Redesigning an antibody Fv against a helix-turn-helix protein

The target is a helix-turn-helix DNA-binding protein, or possibly one domain of it, from a tailed phage of the class Caudoviricetes. Its site is rich in arginine and spans helices, loops and short strands. All structures and outcomes here were computed, so they are forecasts of binding and not measurements.

Target sequence: MKPSAVLTPEGLDSLITTQEAAALCGVSAATIRTWANRGYVDTQGVGRRLEPKGRDRQGRNLYLLLDVAKAENATRMRRARRV

Starting Fv: VH: QVQLPESGPRLVKPSETLSLTCSVSGEPIDDRFYLWTWIRQHPGKGLEWIGNIDYNGVTDYSPSLKTRLTISIDTSKNQFYLRLNSATAADTAVYYCARVDDYVDPYGNPSPVLDVWGQGTTVTVSS VL: DIVMTQSPLSLPVTPGEPASISCRSSQSLLDTLGNNHLDWYLQKPGQSPQLLIYLASKRYSGVPDRFSGSGSGTYFTLKISRVEAEDVGVYYCMQTKEDHPTFGQGTKVEIK

Modelled complex:
């Protein structure tokens, strides 16, 4: 499945669903929900949450692609260093 | 101690609506760390995920049931609900409500898990 | 949807012997963080399912160490090193890689 972000002109300002974020990051949809609900630690050691920026017609949360990319990058690096 | 008893009519006639209630006790249902989930188990068969709902009312549904399915939540009653329209014999099953916890293990790995299940209620769709 | 296929569907065992159950997924469950989104549940007779293993290989709190999970990508195994009478029931694998989790058909473990 292609992320809907590929279908918008806004690039990193695109709004994407949980499923699209999971596909883009190569992680599970459950991981995306955990970043939103429990949070993650950013590259500077600060606790962050993936905040939704809207909802689609079906009521699904939409996330800013840039925010998703930041969460993926932070969790990939932190996980590798700690393990 | 969190419990998730299911309730509702145990016999449903074909073409009628199957309606169930999950009454959450021991914890408030309006917690951002949880998803509230319906799962069913067909006679002599395995488990099938139906759908879930969060405290804000955001739903996600099984594609095979989506056109007939409504899951709703009432945080003031600490309950969430299953409504499945146009019941057929194929909907005969044991129905469970369950909680998804956005679990993070001791090593920091996110792993949402079905940590609490109701006892299950048998619904029969029959003339 | 990701199809989960378990083998065997029935597994008679003698107490004290090892047991092994496999689960195959139609798509990879491995994410870019290195996690495999595969869980194992046990449903004992007359009970609701209970979690045993998450992320393919990690034991959930309170689960005895005779249970172990392994595998990656599309093929996973649950092992019981020494089966006890309390371990009878139906074992399910479940994927959480997508929003729409799916279960294997179940493996019934019973004493011969």
């Amino acid at each position: 499945m292609k992320p809907s972000a590929v279908l918008t002109p806004e690039g990193l300002d695109s709004l994407i669903t949980t499923q699209e974020a999971a596909a883009l990051c190569g992680v599970s949809a459950a991981t995306i929900r955990t970043w939103a609900n429990r949070g993650y630690v950013d590259t500077q050691g600060v606790g962050r949450r993936l905040e939704p920026k809207g909802r689609d017609r079906q009521g699904r949360n939409l996330y800013l692609l840039l925010d998703v990319a930041k969460a993926e990058n932070a969790t990939r690096m932190r996980r590798a260093r700690r393990v | 101690q969190v419990q998730l008893p299911e309730s509702g009519p145990r016999l449903v006639k074909p073409s009628e609506t199957l309606s169930l209630t999950c009454s959450v006790s021991g914890e408030p249902i309006d917690d951002r760390f949880y998803l509230w989930t319906w799962i069913r188990q067909h006679p002599g068969k395995g488990l099938e995920w139906i759908g879930n709902i969060d405290y804000n009312g955001v739903t996600d549904y099984s594609p095979s049931l989506k056109t007939r399915l409504t899951i709703s939540i009432d945080t003031s009653k600490n309950q969430f609900y299953l409504r499945l329209n146009s019941a057929t014999a194929a909907d005969t099953a044991v129905y469970y409500c369950a909680r998804v916890d956005d679990y993070v293990d001791p090593y920091g790995n996110p792993s949402p898990v079905l940590d609490v299940w109701g006892q299950g209620t048998t619904v029969t769709v029959s003339s | 949807d990701i199809v989960m296929t378990q083998s065997p569907l029935s597994l008679p065992v003698t107490p004290g012997e090892p047991a092994s159950i496999s689960c195959r997924s139609s798509q990879s469950l491995l994410d870019t963080l290195g996690n495999n989104h595969l869980d194992w549940y046990l449903q004992k007779p007359g009970q609701s399912p209970q979690l045993l293993i998450y992320l393919a290989s990690k034991r959930y709190s309170g689960v005895p160490d005779r249970f172990s999970g392994s595998g990656s990508g599309t093929y996973f195994t649950l092992k019981i090193s020494r089966v006890e009478a309390e371990d009878v029931g139906v074992y399910y694998c479940m994927q959480t890689k997508e929003d729409h989790p799916t279960f294997g058909q179940g493996t019934k473990v019973e004493i011969k």

Numbering is sequential along each chain; antibody residues are marked VH or VL, and the rest are the target's. At the start, CDR-H3 lay along the helical stretch from Ala30 to Arg38 and reached Arg79. CDR-H1 met Arg33, Asn37 and Arg38, CDR-H2 touched Gly59 and Arg60, and CDR-L1 covered Cys25 to Val27 and the helix carrying Arg79. Each mutant was built on and compared with the working design, the best one so far.

VL Glu98→Phe was predicted to strengthen binding and was kept. Neither side chain made a steady target contact from this CDR-L3 position. Elsewhere, VH Val104 stopped packing on Arg38 and VL Asn35 lost its hydrogen bond to Arg79, so the contacts did not explain the gain.

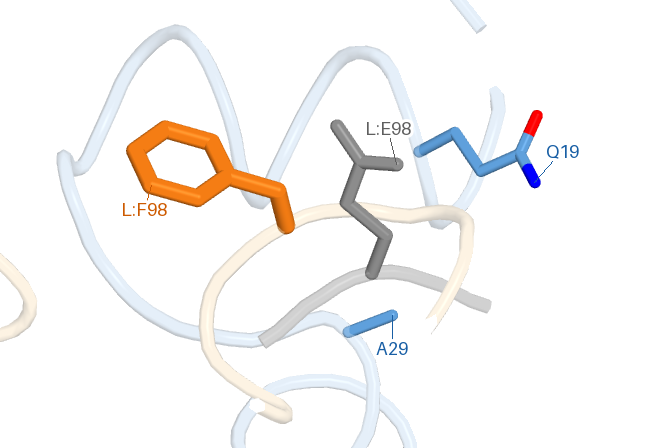
VL Glu98→Phe near Gln19 and Ala29, with the old side chain gray, the new one orange and target residues blue. Here and below, any dashes link polar atoms that lie close in one sampled model; only those that persist from model to model count as bonds in the text.

With VH Arg32→Gly/VL Gly34→Asp, the modelled interaction got weaker. VH Arg32, in CDR-H1, had sat near the like charge of Arg49, and VL Gly34, in CDR-L1, had grazed Arg79. Both replacements looked favorable by charge, yet no reliable pose emerged. Moving glycines into and out of loops may have disturbed their shapes.

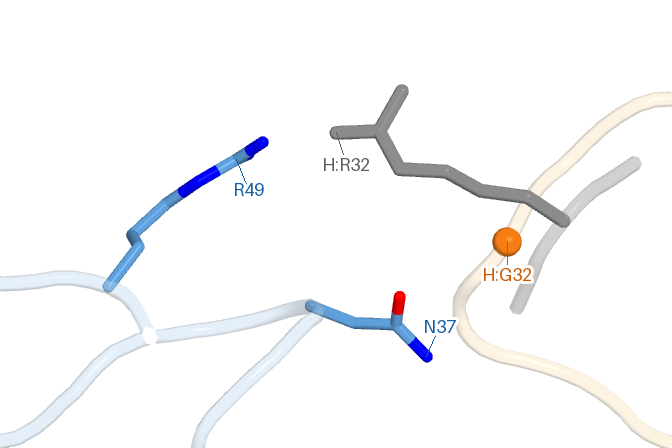
VH Arg32→Gly beside Asn37 and Arg49.

VL His37→Tyr was predicted to bind worse. The CDR-L1 histidine had packed against Ser28, and with tyrosine the complex could not be placed with confidence. The longer side chain perhaps did not fit there.

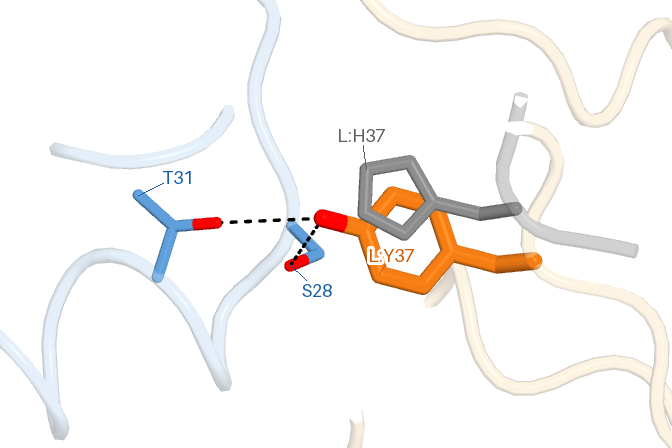
VL His37→Tyr with Ser28 and Thr31.

For VH Ser111→Ala/VL Lys97→Leu the predicted effect was positive, and both were carried forward. VH 111, in CDR-H3, had no lasting contact before or after. In CDR-L3, the lysine had only brushed Gly26 through Ala29, whereas leucine packed on Val27 and Ser28. Trading a positive charge for a nonpolar contact plausibly suited this basic target, although the leucine was never tested alone. The gain came despite VH Asp101 losing its salt bridge to Arg38.

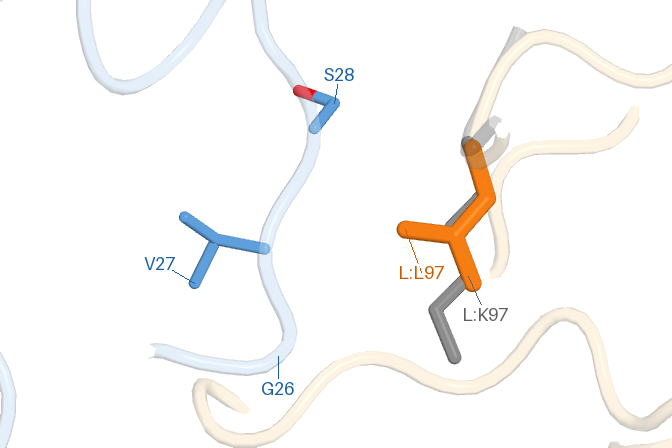
VL Lys97→Leu against Gly26, Val27 and Ser28.

VH Asp102→Glu/VH Tyr107→Asp, both in CDR-H3, made the modelled interaction much weaker. VH Asp102 had packed on Arg33, formed a salt bridge with it and hydrogen-bonded through its backbone to Arg38. Glutamate kept all this and added a hydrogen bond to Asn37. VH Asp107 made a backbone hydrogen bond to Arg82, which the tyrosine had scarcely reached. The pose shifted, however, so the added bonds may have come with a poorer overall fit.

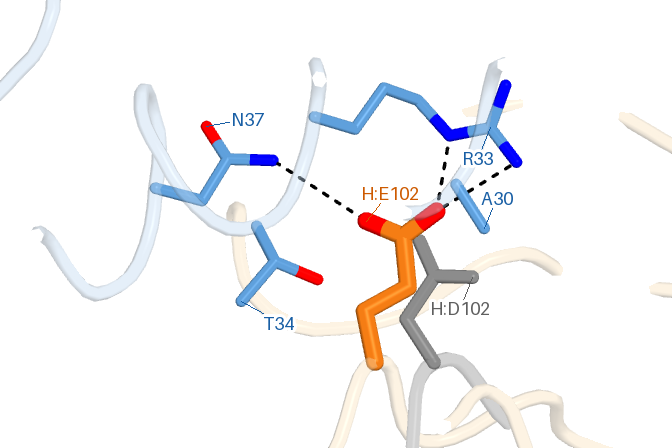
VH Asp102→Glu among Ala30, Arg33, Thr34 and Asn37.

VH Asp102→Glu alone was predicted to bind far worse. The contacts with Arg33 and Arg38 persisted, and VH Asp101 even regained its salt bridge, so no lost contact accounted for the drop. The charge being the same, the extra methylene presumably made the difference, perhaps by straining the loop against the helix.

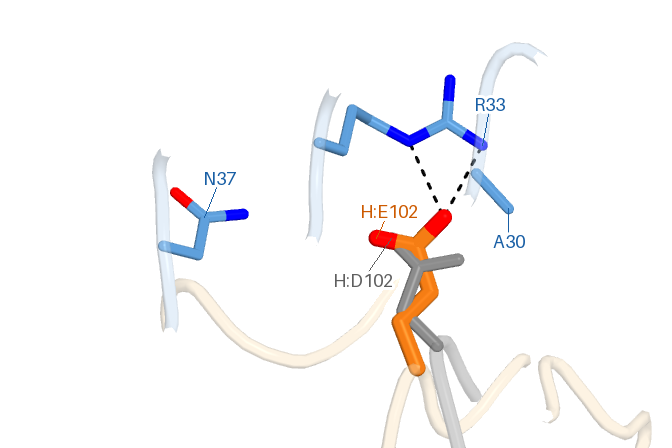
VH Asp102→Glu beside Ala30, Arg33 and Asn37.

The predicted effect of VH Asp102→Glu/VH Tyr103→Leu was strongly negative, and the pose became uncertain. VH Tyr103, next along CDR-H3, had held no steady contact. Since glutamate was costly by itself, little could be inferred about the leucine.

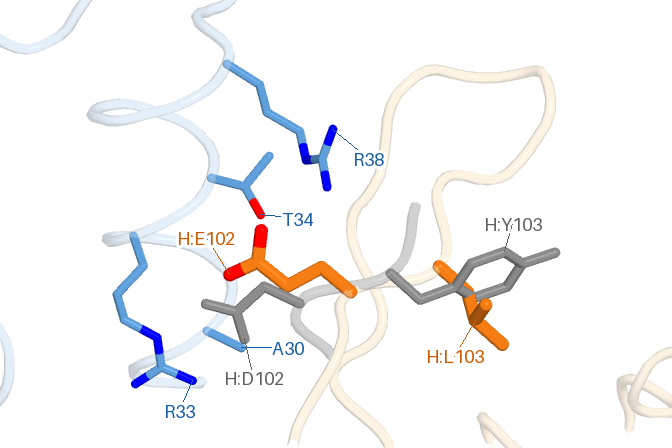
VH Asp102→Glu/VH Tyr103→Leu laid onto the earlier design's pose, with Ala30, Arg33, Thr34 and Arg38.

VH Asp102→Glu/VH Val104→Met was predicted to weaken binding greatly. Glutamate kept the aspartate's contacts and reached Asn37, and the VH Asp101 bridge to Arg38 returned. Further along CDR-H3, valine had packed on Arg38, while methionine only skimmed Thr34 and Arg38. The glutamate could have explained the loss unaided.

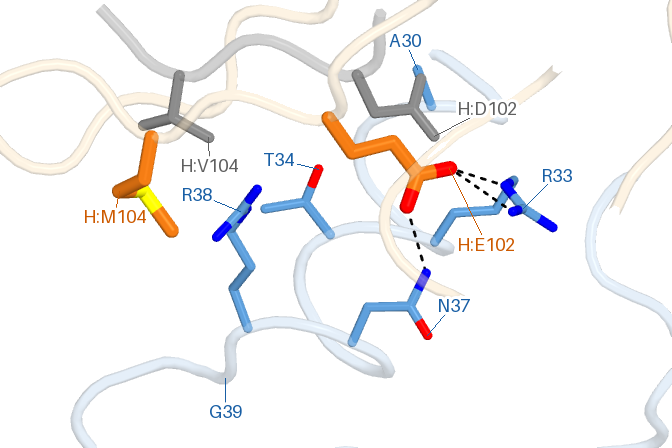
VH Asp102→Glu/VH Val104→Met near Arg33, Thr34, Asn37 and Arg38.

With VH Asp102→Glu/VH Asn109→Asp, the modelled interaction became far weaker. At VH 109, in CDR-H3, a hydrogen bond to Arg79 became a salt bridge. Glutamate still paired with Arg33 and now packed on Ala30, but lost the backbone bond to Arg38. VH Tyr103 gained packing on Thr34 and Arg38, and VH Val58 left Gly59. Any benefit from the new charge pair was probably masked by the glutamate.

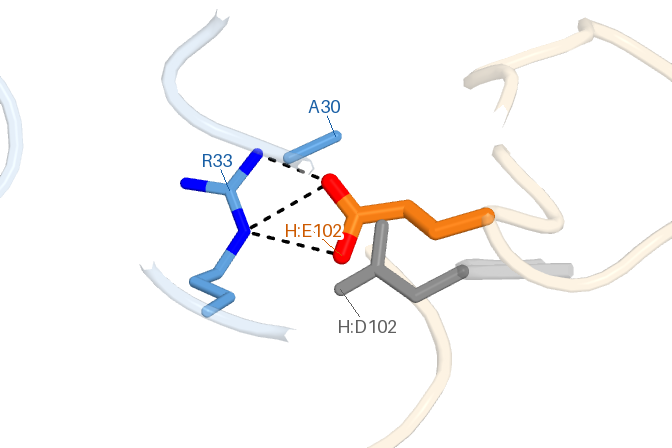
VH Asp102→Glu next to Ala30 and Arg33.

VH Asp102→Lys/VL Thr32→His was predicted to bind much worse, and it yielded no dependable pose. Lysine put a positive charge where aspartate had paired with Arg33. VL Thr32, in CDR-L1, had packed on Gly26 and hydrogen-bonded to the backbones of Cys25 and Gly26, a close fit that a ring might spoil. Either replacement could have been responsible.

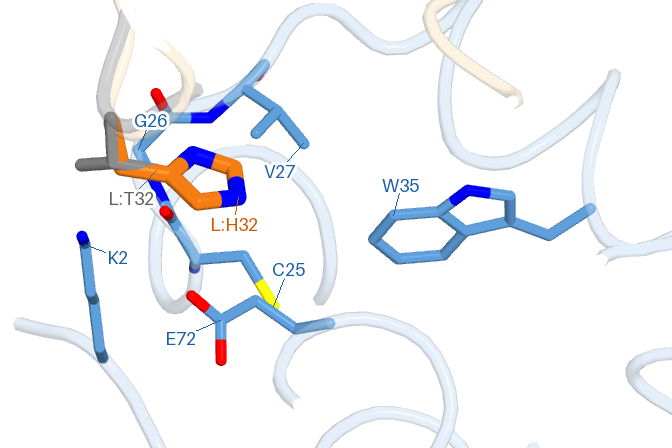
VL Thr32→His laid onto the earlier design's pose, with Cys25, Gly26, Val27, Trp35 and Glu72.

For VH Arg32→Thr/VH Val104→Ile, the predicted effect was large and negative. Threonine removed the like charge near Arg49 and kept a backbone hydrogen bond to Asn37, but lost the arginine's packing on that residue. Isoleucine packed on Thr34 as well as Arg38, and polar contacts were gained elsewhere, including the VH Asp101 salt bridge. The packing on Asn37 may have mattered more than the repulsion, though the two replacements were not separated.

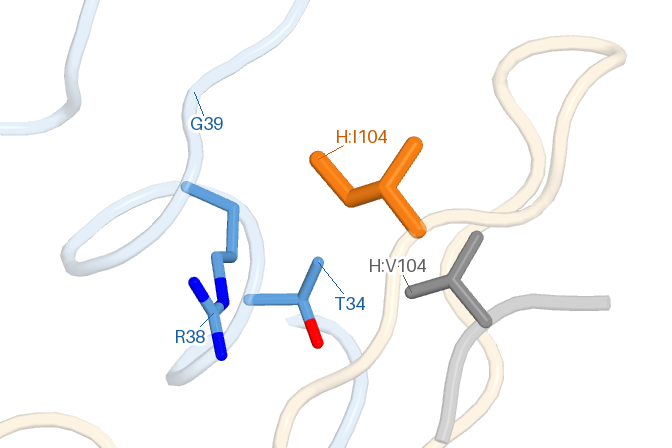
VH Val104→Ile with Thr34, Arg38 and Gly39.

VH Leu35→Ala/VH Asn109→Gln was predicted to weaken binding sharply, and the Fv had no well-defined placement. The CDR-H1 leucine had packed on Arg33, and the asparagine had hydrogen-bonded to Arg79. Alanine may have been too short for its contact, or glutamine too long.

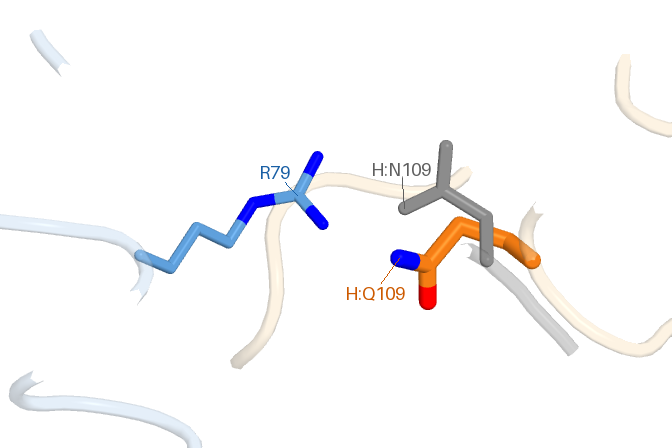
VH Asn109→Gln beside Arg79.

VH Val104→Met/VH Asn109→Asp made the modelled interaction stronger, and this became the working design. Methionine packed on Thr34, where valine had leaned on Arg38. Aspartate, nearly the same shape as asparagine, turned the hydrogen bond to Arg79 into salt bridges with Arg79 and Arg82. VH Asp101 bridged to Arg38 again, and VH Asp102 gained a backbone bond to Thr34. Their individual shares were unknown, but both replacements had appeared in poor mutants with VH Glu102, which further implicated the glutamate.

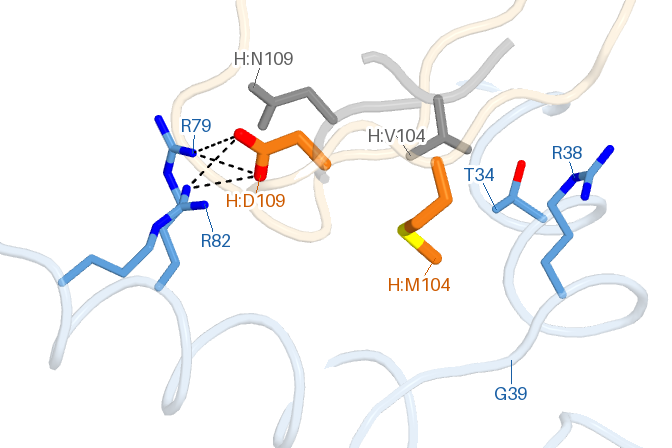
VH Val104→Met/VH Asn109→Asp with Thr34, Arg38, Arg79 and Arg82.

VH Asp109→Thr/VH Pro110→Asp was predicted to bind far worse, with no trustworthy pose. Threonine removed the charge that had paired with Arg79 and Arg82. The proline had packed on Thr31 and Thr34, and aspartate offered neither its nonpolar ring nor its rigidity. Moving the acid along by a residue apparently did not make up for these losses.

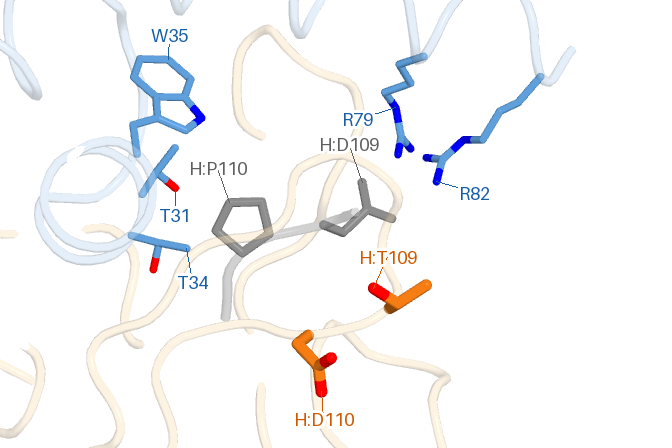
VH Asp109→Thr/VH Pro110→Asp laid onto the earlier design's pose, with Thr31, Thr34, Trp35, Arg79 and Arg82.

VH Val58→Ile/VH Tyr107→Asp left predicted binding about the same and was not adopted. In CDR-H2, isoleucine packed on Gly59 and Arg60 just as valine had. VH Asp107 kept the tyrosine's backbone bond to Arg82 and added another to Arg78, but formed no salt bridge. VH Met104 picked up Arg38, while VH Asp102 lost its bond to Thr34.

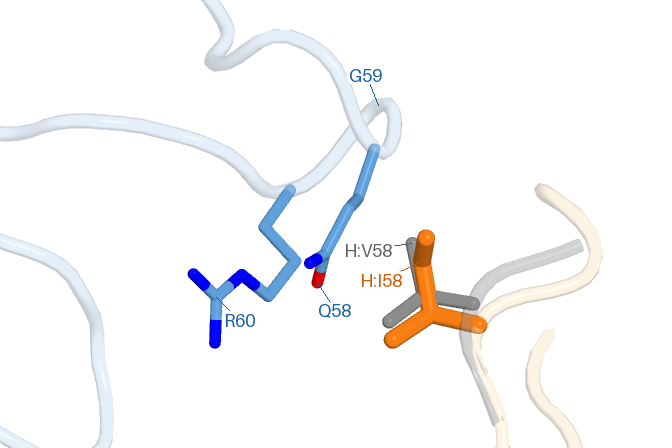
VH Val58→Ile against Gln58, Gly59 and Arg60.

The modelled interaction weakened greatly with VH Arg32→Lys/VH Tyr103→Leu. The arginine had packed on Asn37 and hydrogen-bonded to it through both backbone and side chain. Lysine lost those contacts yet stayed near the positive charge of Arg49. Leucine gave up the tyrosine's light touch on Thr34 and Arg38. Despite some new contacts elsewhere, VH Asn56 lost its bond to Arg55 and VH Asp102 its packing on Arg33. Losing hold of Asn37 was a plausible cause, but the leucine could not be excluded.

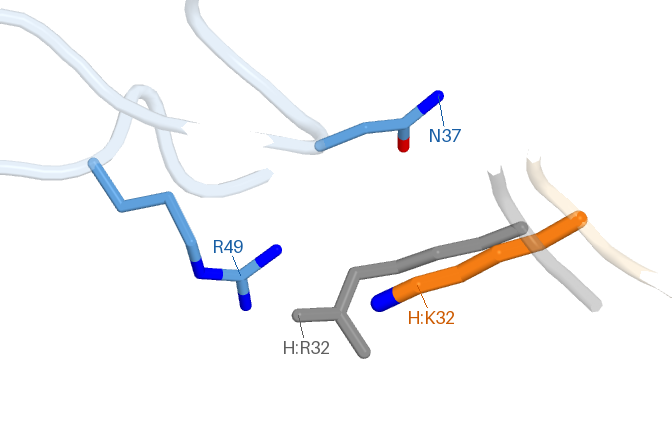
VH Arg32→Lys with Asn37 and Arg49.

VH Tyr55→Asp/VH Pro112→Glu had a strongly negative predicted effect. The CDR-H2 tyrosine had lightly touched Arg55 and Asn61, and aspartate made no steady contact. In CDR-H3, glutamate kept the proline's packing on Ala30 and formed a salt bridge to Arg33, while VH Asp102 lost its own and the pose moved. The new acid seemed to compete for an arginine that already had a partner.

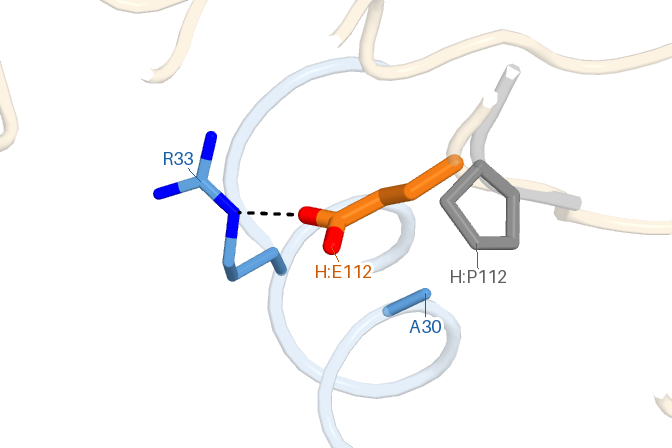
VH Pro112→Glu beside Ala30 and Arg33.

VH Tyr107→Asp/VH Pro112→Ala was predicted to bind better and was kept. Aspartate retained the backbone bond to Arg82. Alanine only grazed Ala30 and Arg33, where proline had packed on Ala30, and VH Asp102 lost its bond to Thr34 but kept its bridge to Arg33. The contacts offered no clear reason for the gain. Added negative charge or a more relaxed loop might have helped, though VH Asp107 had brought no net gain alongside VH Ile58.

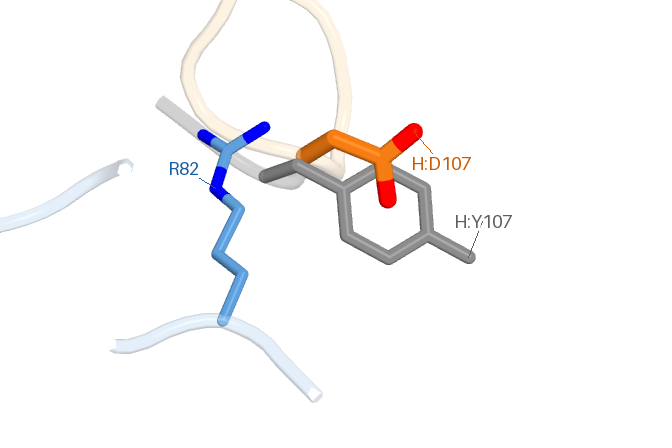
VH Tyr107→Asp next to Arg82.

This mutant was the best design of the run, predicted to bind far better than the starting Fv and with a confidently modelled interface. It carried VH Val104→Met/VH Tyr107→Asp/VH Asn109→Asp/VH Ser111→Ala/VH Pro112→Ala and VL Lys97→Leu/VL Glu98→Phe.

Final Fv: VH: QVQLPESGPRLVKPSETLSLTCSVSGEPIDDRFYLWTWIRQHPGKGLEWIGNIDYNGVTDYSPSLKTRLTISIDTSKNQFYLRLNSATAADTAVYYCARVDDYMDPDGDPAAVLDVWGQGTTVTVSS VL: DIVMTQSPLSLPVTPGEPASISCRSSQSLLDTLGNNHLDWYLQKPGQSPQLLIYLASKRYSGVPDRFSGSGSGTYFTLKISRVEAEDVGVYYCMQTLFDHPTFGQGTKVEIK

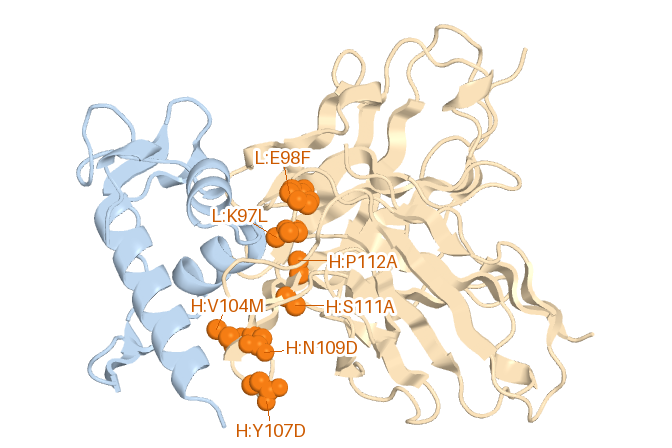
The whole final complex, with the target pale blue, the Fv pale orange and side chains that differ from the start as orange spheres.

The predictions favored short acids in CDR-H3, each facing the target's arginines: VH Asp101 at Arg38, VH Asp102 at Arg33, and VH Asp109 at Arg79 and Arg82. The clearest preference was at VH 102, where even glutamate was very costly. Around these, the favored designs had nonpolar packing from VH Phe33 on Asn37 and Arg38, VH Leu35 on Arg33, VH Val58 on Gly59 and Arg60, VH Met104 and VH Pro110 on Thr34, and VL Leu33 and VL Leu97 on Val27. They also kept VH Arg32 against Asn37, despite nearby Arg49, and the small polar VL Thr32 against the Cys25–Gly26 backbone. VH Asp107, VH Ala111, VH Ala112 and VL Phe98 belonged to the best design without an evident side-chain contact to explain them.

The predictions argued against lengthening VH Asp102 or putting tyrosine at VL 37. Less certainly, since these changes came in pairs, they disfavored replacing VH Arg32, shortening VH Leu35, losing the VH Asp109–Pro110 pair or sending a competing acid toward Arg33. Even on so basic a surface, the models favored negative charge only where its position and reach suited the site.